A tyrosine on a helix, flanked by small hydrophobic residues and a proline-bearing loop, marked the binding site on this target, a CMP/dCMP-type deaminase domain-containing protein from flowering plants (Mesangiospermae).

Target sequence: MEEAKVVESKDGTISVASAFAGHQEAVQDRDHKFLSKAVEEAYRGVDCGDGGPFGAVVVRNDEVVVSCHNMVLKHTDPTAHAEVTAIREACKKLGKIELSDCEIYASCEPCPMCFGAVHLSRIKVCFISHSSYNK

The starting design was a 67-residue minibinder with two helices: NKKKKKKKERIKFYKFLIKANSDLFKHSKKKLKKSGSKNSYVKYELRYLKIKIKRLIRRLIRAIKEN

Co-folded model of the target and the binder:
Amino acid sequence: MEEAKVVESKDGTISVASAFAGHQEAVQDRDHKFLSKAVEEAYRGVDCGDGGPFGAVVVRNDEVVVSCHNMVLKHTDPTAHAEVTAIREACKKLGKIELSDCEIYASCEPCPMCFGAVHLSRIKVCFISHSSYNK
Amino acid sequence: NKKKKKKKERIKFYKFLIKANSDLFKHSKKKLKKSGSKNSYVKYELRYLKIKIKRLIRRLIRAIKEN
């Protein structure tokens, strides 16, 4: 069943092999659910012109605390990435500096700045933490 | 079998994210072209997203090759 291969073009154009079609697994619905919400938020940010195509969702006890996107253009702030914005808003909403009981889902791997914000807030990064640095 | 289950979950997430971000890239590129925007920040962020998608593809390939 591992017939699918993802093909990377030489000019950087990204294509997903057709074997990707129809492969819908429901096994990890929780993580898939919140990742989908982060992607949806990225679309919203692009459509309203707030910033680049990136979204993030903070979750606590299986509930969304905040859903945020890149706000760099809206706030004229080059550090207003989706992850930083989401961490700040979650802290405000929960009245806490530490988010160790929360998870963050990002539509894309956080940059080094955003990983710093993750570290400082103690928030869990659920799946992208399997970067090459874990080796 | 715990190791195999974790590998299959990672592969599923990489495939999902590659597809989702590839579709988002196409959507964002269309919106930029239609608006006629000269906003260099959006063009920069699209290039950055493409780099991230390439990284996801490399991780997928690596995960498939893992024993």

All structures and effects described here came from computational prediction, and none was measured.

The binder's first helix lay along the target helix carrying that tyrosine, Y43, while its second met the target loops around F54 and E109. Each new design was made from, and compared with, the working design, meaning the best so far. Substitutions always name binder residues, and their contact partners belong to the target.

## Design 1

L24I+K52F+I64Y changed a leucine nestled against target A42, Y43 and P53, a lysine touching C108 and hydrogen-bonded to the E109 backbone, and an isoleucine without a steady partner. The set was predicted to be tolerated, with no clear gain, so the start remained the working design. In a shifted pose, I24 kept leucine's contacts, probably because the two are similar in size and chemistry. F52 rested against target C108 and E109, and Y64 reached M1 and F20.

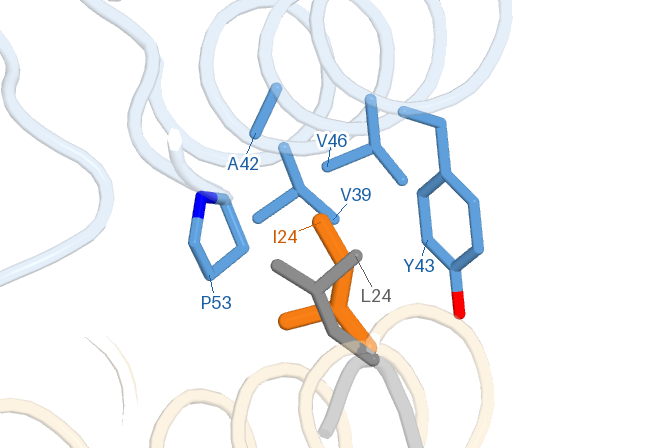
L24I near target A42, Y43 and P53, with the old side chain gray, the new one orange and target residues blue. These views use one predicted model apiece and draw its polar contacts as dashes; the description keeps to bonds found in a majority of the models.

## Design 2

In F16V+Y41F+Y48I+I53F, F16 had covered target H32, L35 and S36, and Y41 had touched G51, V72 and L73 while hydrogen-bonding to N70. The other two made little contact. This design was predicted to bind far worse. The pose moved, V16 lost S36, and F41 retained only V72 and L73. Smaller side chains may have buried less surface, though no substitution was isolated.

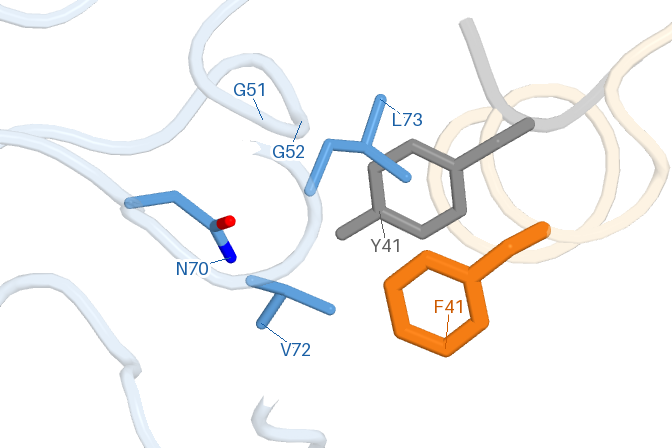
Y41F beside target G51, N70, V72 and L73.

## Design 3

K19M+L24F+K52H replaced the residues lying against target F20, Y43 and C108, respectively. The result was a much poorer predicted binder. It could not be placed reliably, leaving no contacts to interpret, but phenylalanine may have been too bulky for leucine's niche.

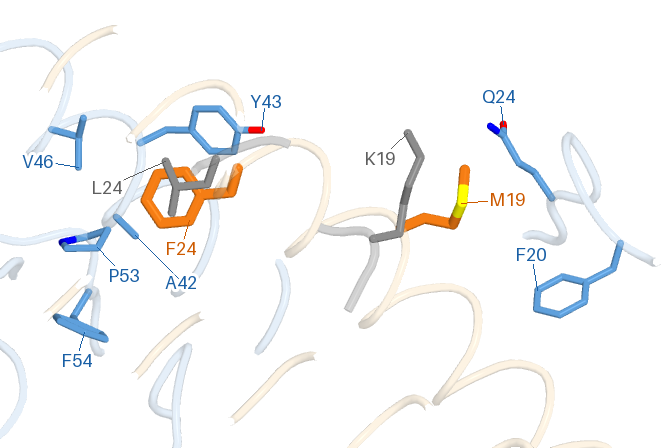
L24F and K19M with target F20, A42, Y43 and P53.

## Design 4

R10K+L24K+N39V altered the same leucine, an arginine with no regular contact, and a loop asparagine grazing target L73. The substitutions were predicted to destabilize the complex severely. No dependable pose emerged. Burying a charge is costly, which made K24 the likeliest culprit.

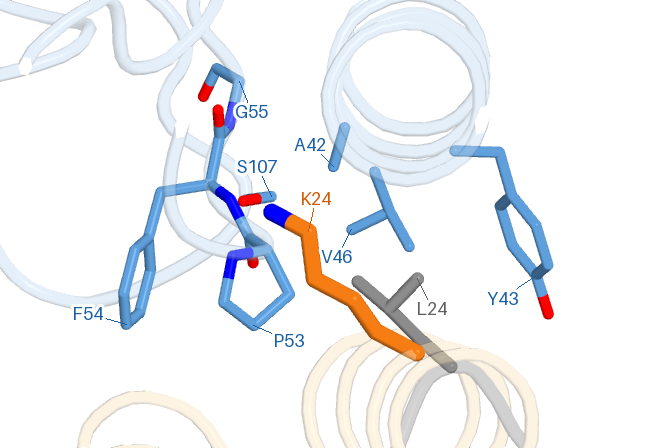
L24K, overlaid on the earlier pose, among target A42, Y43 and P53.

## Design 5

With K15M+S28D+E45L+I64L, the interface residues affected were S28, against target V46, and E45, against G52 and F54. The combination was predicted to be highly damaging, and its placement was uncertain. A charge beside hydrophobic V46, or removal of the acid at binder position 45, could have been responsible.

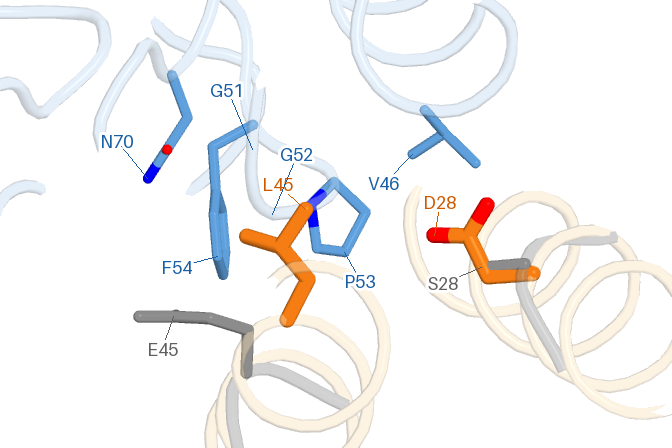
E45L and S28D, overlaid on the earlier pose, near target V46, G52 and F54.

## Design 6

K12R+Y41Q+E45D changed a lysine skimming the target around Q28, the tyrosine bonded to N70, and the glutamate on G52 and F54. This variant was predicted to bind better and became the working design. The binder repositioned, with Q41 against V72 and L73, D45 still on G52 and F54, and R12 unengaged. Smaller polar side chains perhaps let the second helix settle more comfortably. The N70 hydrogen bond appeared dispensable.

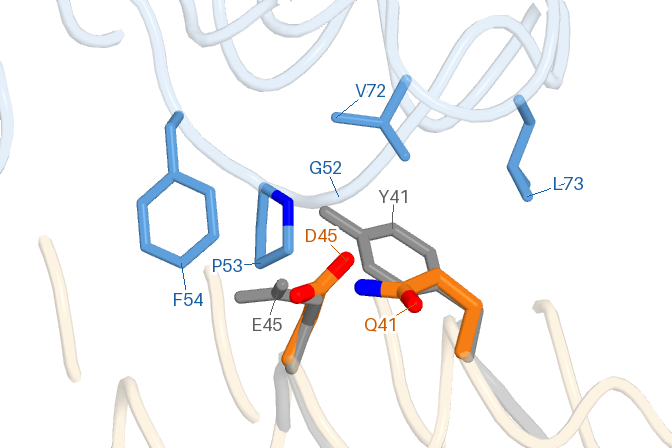
Y41Q and E45D by target G52, F54, V72 and L73, with the old binder overlaid on the new pose.

## Design 7

E9K+F13R+L24F involved a glutamate now without steady contacts, a phenylalanine against target D31, H32 and L35, and the leucine by Y43. Predicted binding was far worse. Yet R13 formed a salt bridge with D31, and F24 added V46 to leucine's partners. Binder S28 lost V46, hinting that the ring crowded its neighbor. New contacts need not mean a better fit.

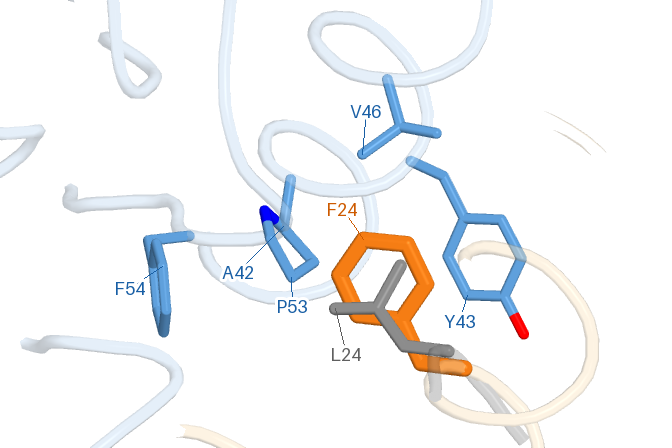
L24F by target Y43, V46 and P53, with the old binder overlaid on the new pose.

## Design 8

Of the residues replaced in K5L+K6Q+D23E+L24H, only L24 was firmly engaged, although K6 brushed target H130 and D23 brushed Y43. The changes were predicted to destabilize the complex greatly. No trustworthy arrangement was found, possibly because histidine's polar ring suited the hydrophobic niche poorly.

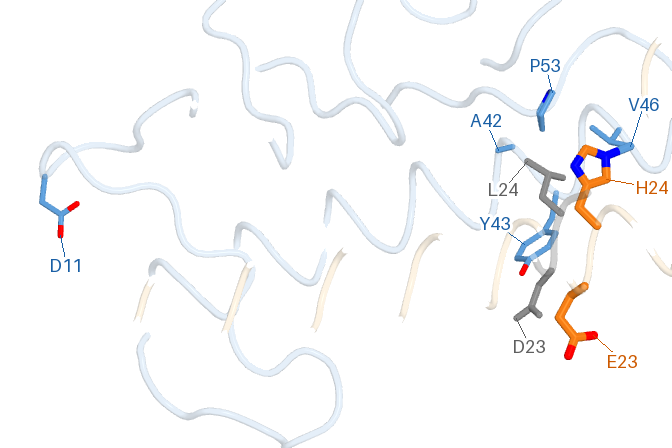
L24H and D23E near target A42, Y43 and P53.

## Design 9

K6R+R12Q+S28I+D45L exchanged two peripheral residues, the serine on target V46, and the aspartate on G52 and F54. It gave a poorer predicted binder. I28 added P53 and L45 traded F54 for L73, while binder L24 lost A42 and F13 lost D31 and H32. The added hydrophobic bulk may have unseated the first helix.

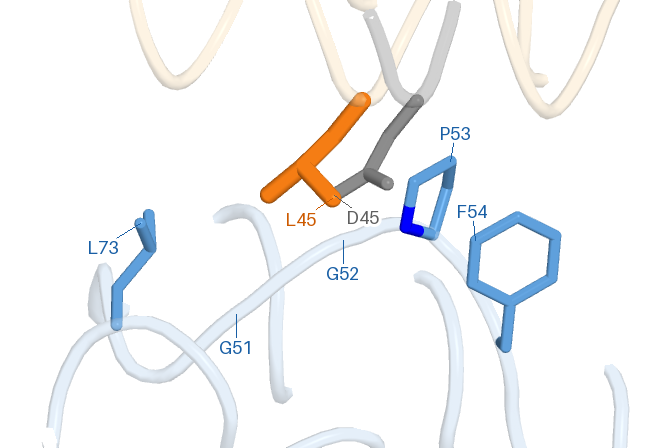
D45L with target G52, F54 and L73.

## Design 10

Before Y14E+K19H+A20L, Y14 lightly touched target I128, K19 had no lasting partner, and A20 sat against V39. Together the substitutions were predicted to be very damaging. L20 kept V39, neither E14 nor H19 engaged the target, and binder F16 lost S36. These modest changes did not explain so large an effect.

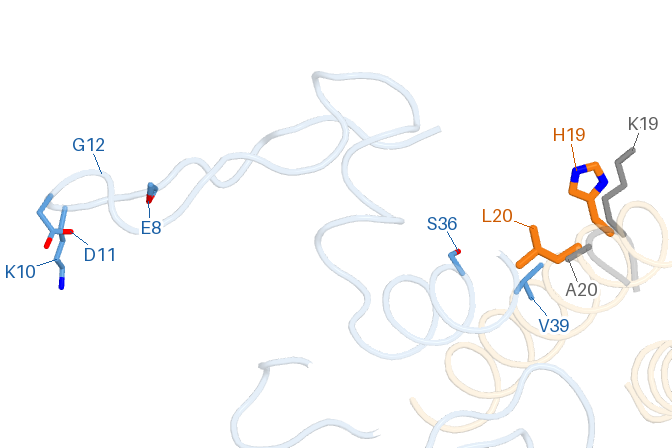
A20L and K19H near target D11, S36 and V39.

## Design 11

K5L+F13H+N39S replaced an unengaged lysine, the phenylalanine on target D31, H32 and L35, and the asparagine now resting on L73. Predicted binding was about the same, and Design 6 was retained. H13 lay against D31, L35 and F127, while L5 and S39 had no steady partners. Histidine's flat ring seemed an adequate stand-in for phenylalanine.

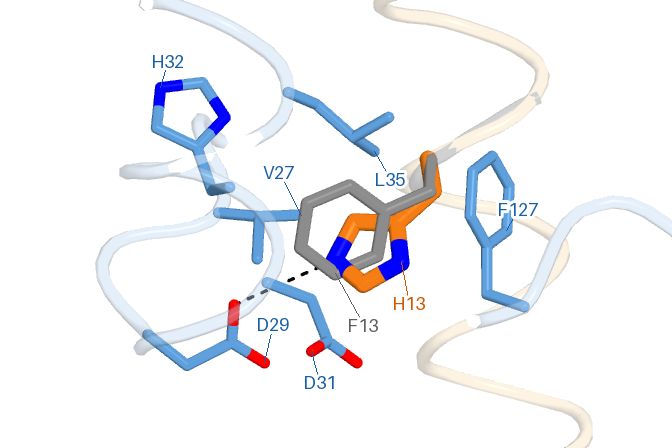
F13H by target D31, H32, L35 and F127, with the old binder overlaid on the new pose.

## Design 12

E9R+R10F+K52I+R55Q changed a free glutamate, an arginine against target I128, and two residues salt-bridged to E109. The design was predicted to bind worse. R9 paired with target D31 and F10 touched I128 and Y133, but I52 kept only C108 and Q55 disengaged. The gains apparently did not offset the lost charge pairing with E109.

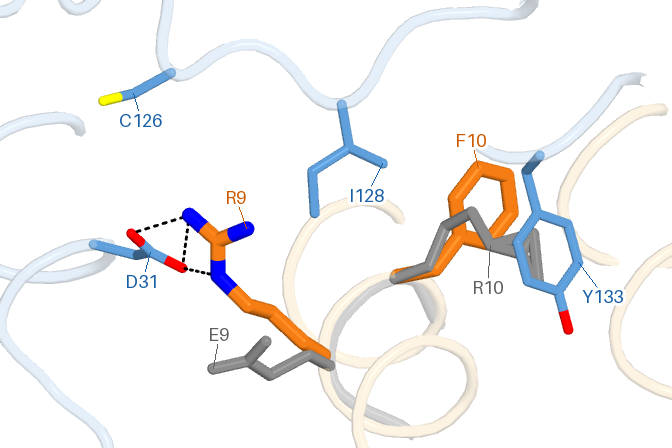
E9R and R10F by target D31, I128 and Y133, with the old binder overlaid on the new pose.

## Design 13

F13H+A20L+V42M revisited the residues on target H32 and V39 and changed a valine that only grazed L73. The trio was predicted to be advantageous and was carried forward. In an adjusted pose, H13 hydrogen-bonded to H32, L20 stayed on V39, and M42 reached V46 and G52. Binder R12 also gained a salt bridge with D29. Methionine's reach and the new polar pairings may have helped. A20L had also appeared in Design 10, showing why one combination cannot condemn each of its members.

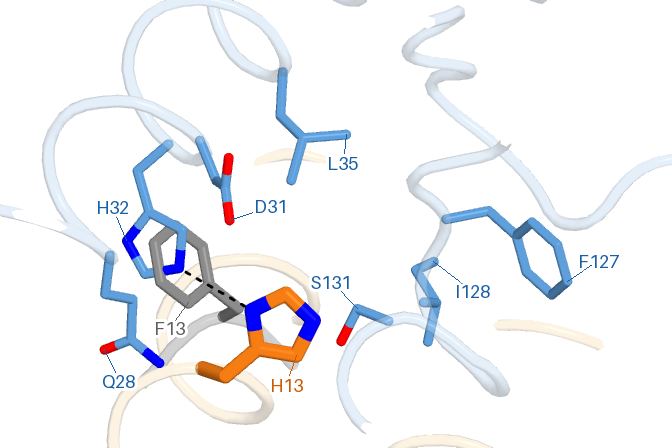
F13H near target D31, H32 and L35.

## Design 14

R12H+L24W+H27Y+Y48F replaced the arginine bonded to target Q28 and D29, the leucine by Y43, a histidine bridging Y43 and D47, and a tyrosine on F54. This was a far poorer predicted binder, with no reliable pose. Tryptophan probably overfilled the niche, and the bonds to D29 and D47 may also have suffered.

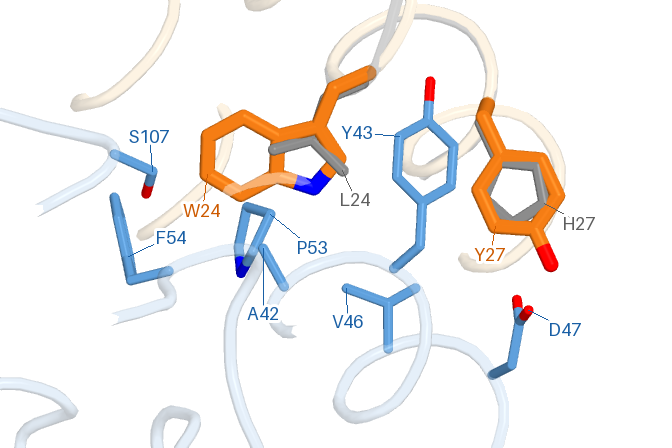
L24W and H27Y, overlaid on the earlier pose, near target Y43, D47 and P53.

## Design 15

In K2E+K5L+E9L+L17M, neither lysine had a steady partner, E9 hydrogen-bonded to target Q28 through its backbone, and L17 touched I128. The substitutions were predicted to stabilize the complex and joined the working design. L5 covered target F20, A21 and Q24, while L9 met Q24, E25 and Q28 and kept the backbone bond. M17 moved to L35, and E2 stayed free. One helical turn apart, the leucines plausibly extended the buried surface, since even glutamine and glutamate offer nonpolar stems. K5L had found no partner in Design 11, so its role seemed to depend on context.

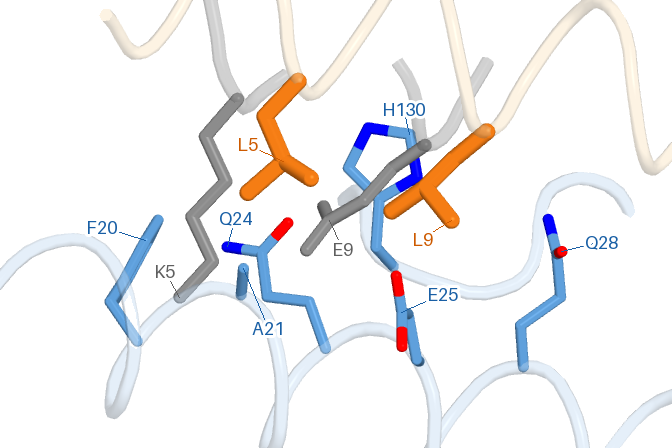
E9L and K5L against target F20, A21, Q24, E25 and Q28.

## Design 16

L20M+Q41M+M42Q changed the leucine on target V39, the glutamine on V72 and L73, and the methionine on G52. They were predicted to be tolerated without clear benefit and were not kept. M20 added S36, while M41 and Q42 each touched only L73, suggesting some latitude at these positions.

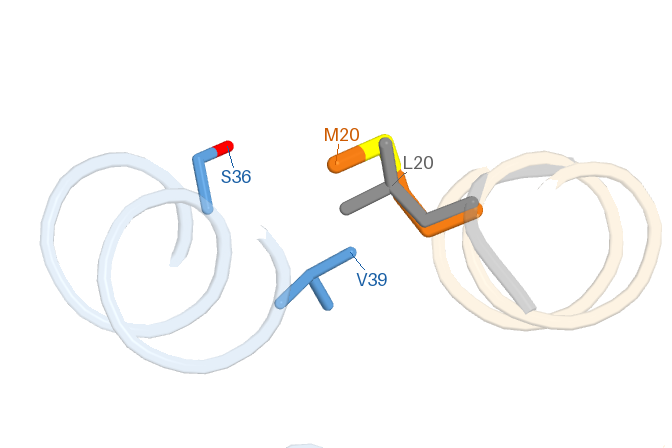
L20M beside target S36 and V39.

## Design 17

K6V+F16W+L24A+D45N altered a free lysine, the phenylalanine on target H32 and L35, the leucine by Y43, and the aspartate on G52 and F54. The variant was predicted to bind much worse and could not be positioned with confidence. Alanine may have left a cavity, though the larger ring or the lost charge could also have mattered.

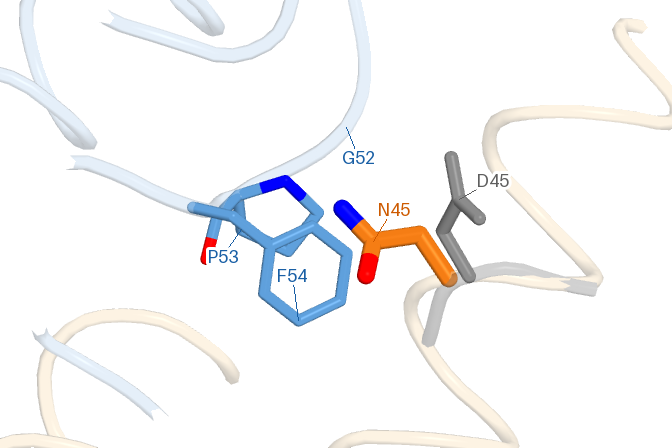
D45N, overlaid on the earlier pose, by target G52, P53 and F54.

## The resulting binder

Design 15 was the best overall and a far better predicted binder than the start. It combined K12R+Y41Q+E45D, F13H+A20L+V42M and K2E+K5L+E9L+L17M.

Final sequence: NEKKLKKKLRIRHYKFMIKLNSDLFKHSKKKLKKSGSKNSQMKYDLRYLKIKIKRLIRRLIRAIKEN

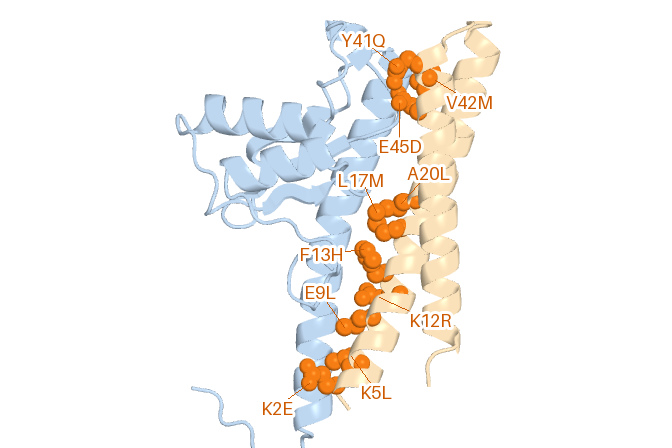
The final complex, with the target pale blue, the binder pale orange and side chains differing from the start as orange spheres.

Because substitutions always came in groups, preferences at single positions remained inferences. Most consistently, the predictions favored a medium aliphatic side chain, leucine or isoleucine, at binder position 24, against target A42, Y43 and P53. Along the first helix, they favored hydrophobic residues at 5, 9, 16, 17 and 20, interspersed with polar partners: R12 for target D29, H13 for H32, and H27 for D47.

On the second helix, the predictions favored glutamine or methionine at 41 and 42, an acid such as aspartate at 45 beside target G52 and F54, and basic residues at 52, 55 and 59 around E109, although phenylalanine at 52 was tolerated. They argued against aromatic, charged or tiny residues at 24, aspartate or isoleucine in place of S28, replacing F16, removing the acid at 45, and neutralizing 52 and 55 together.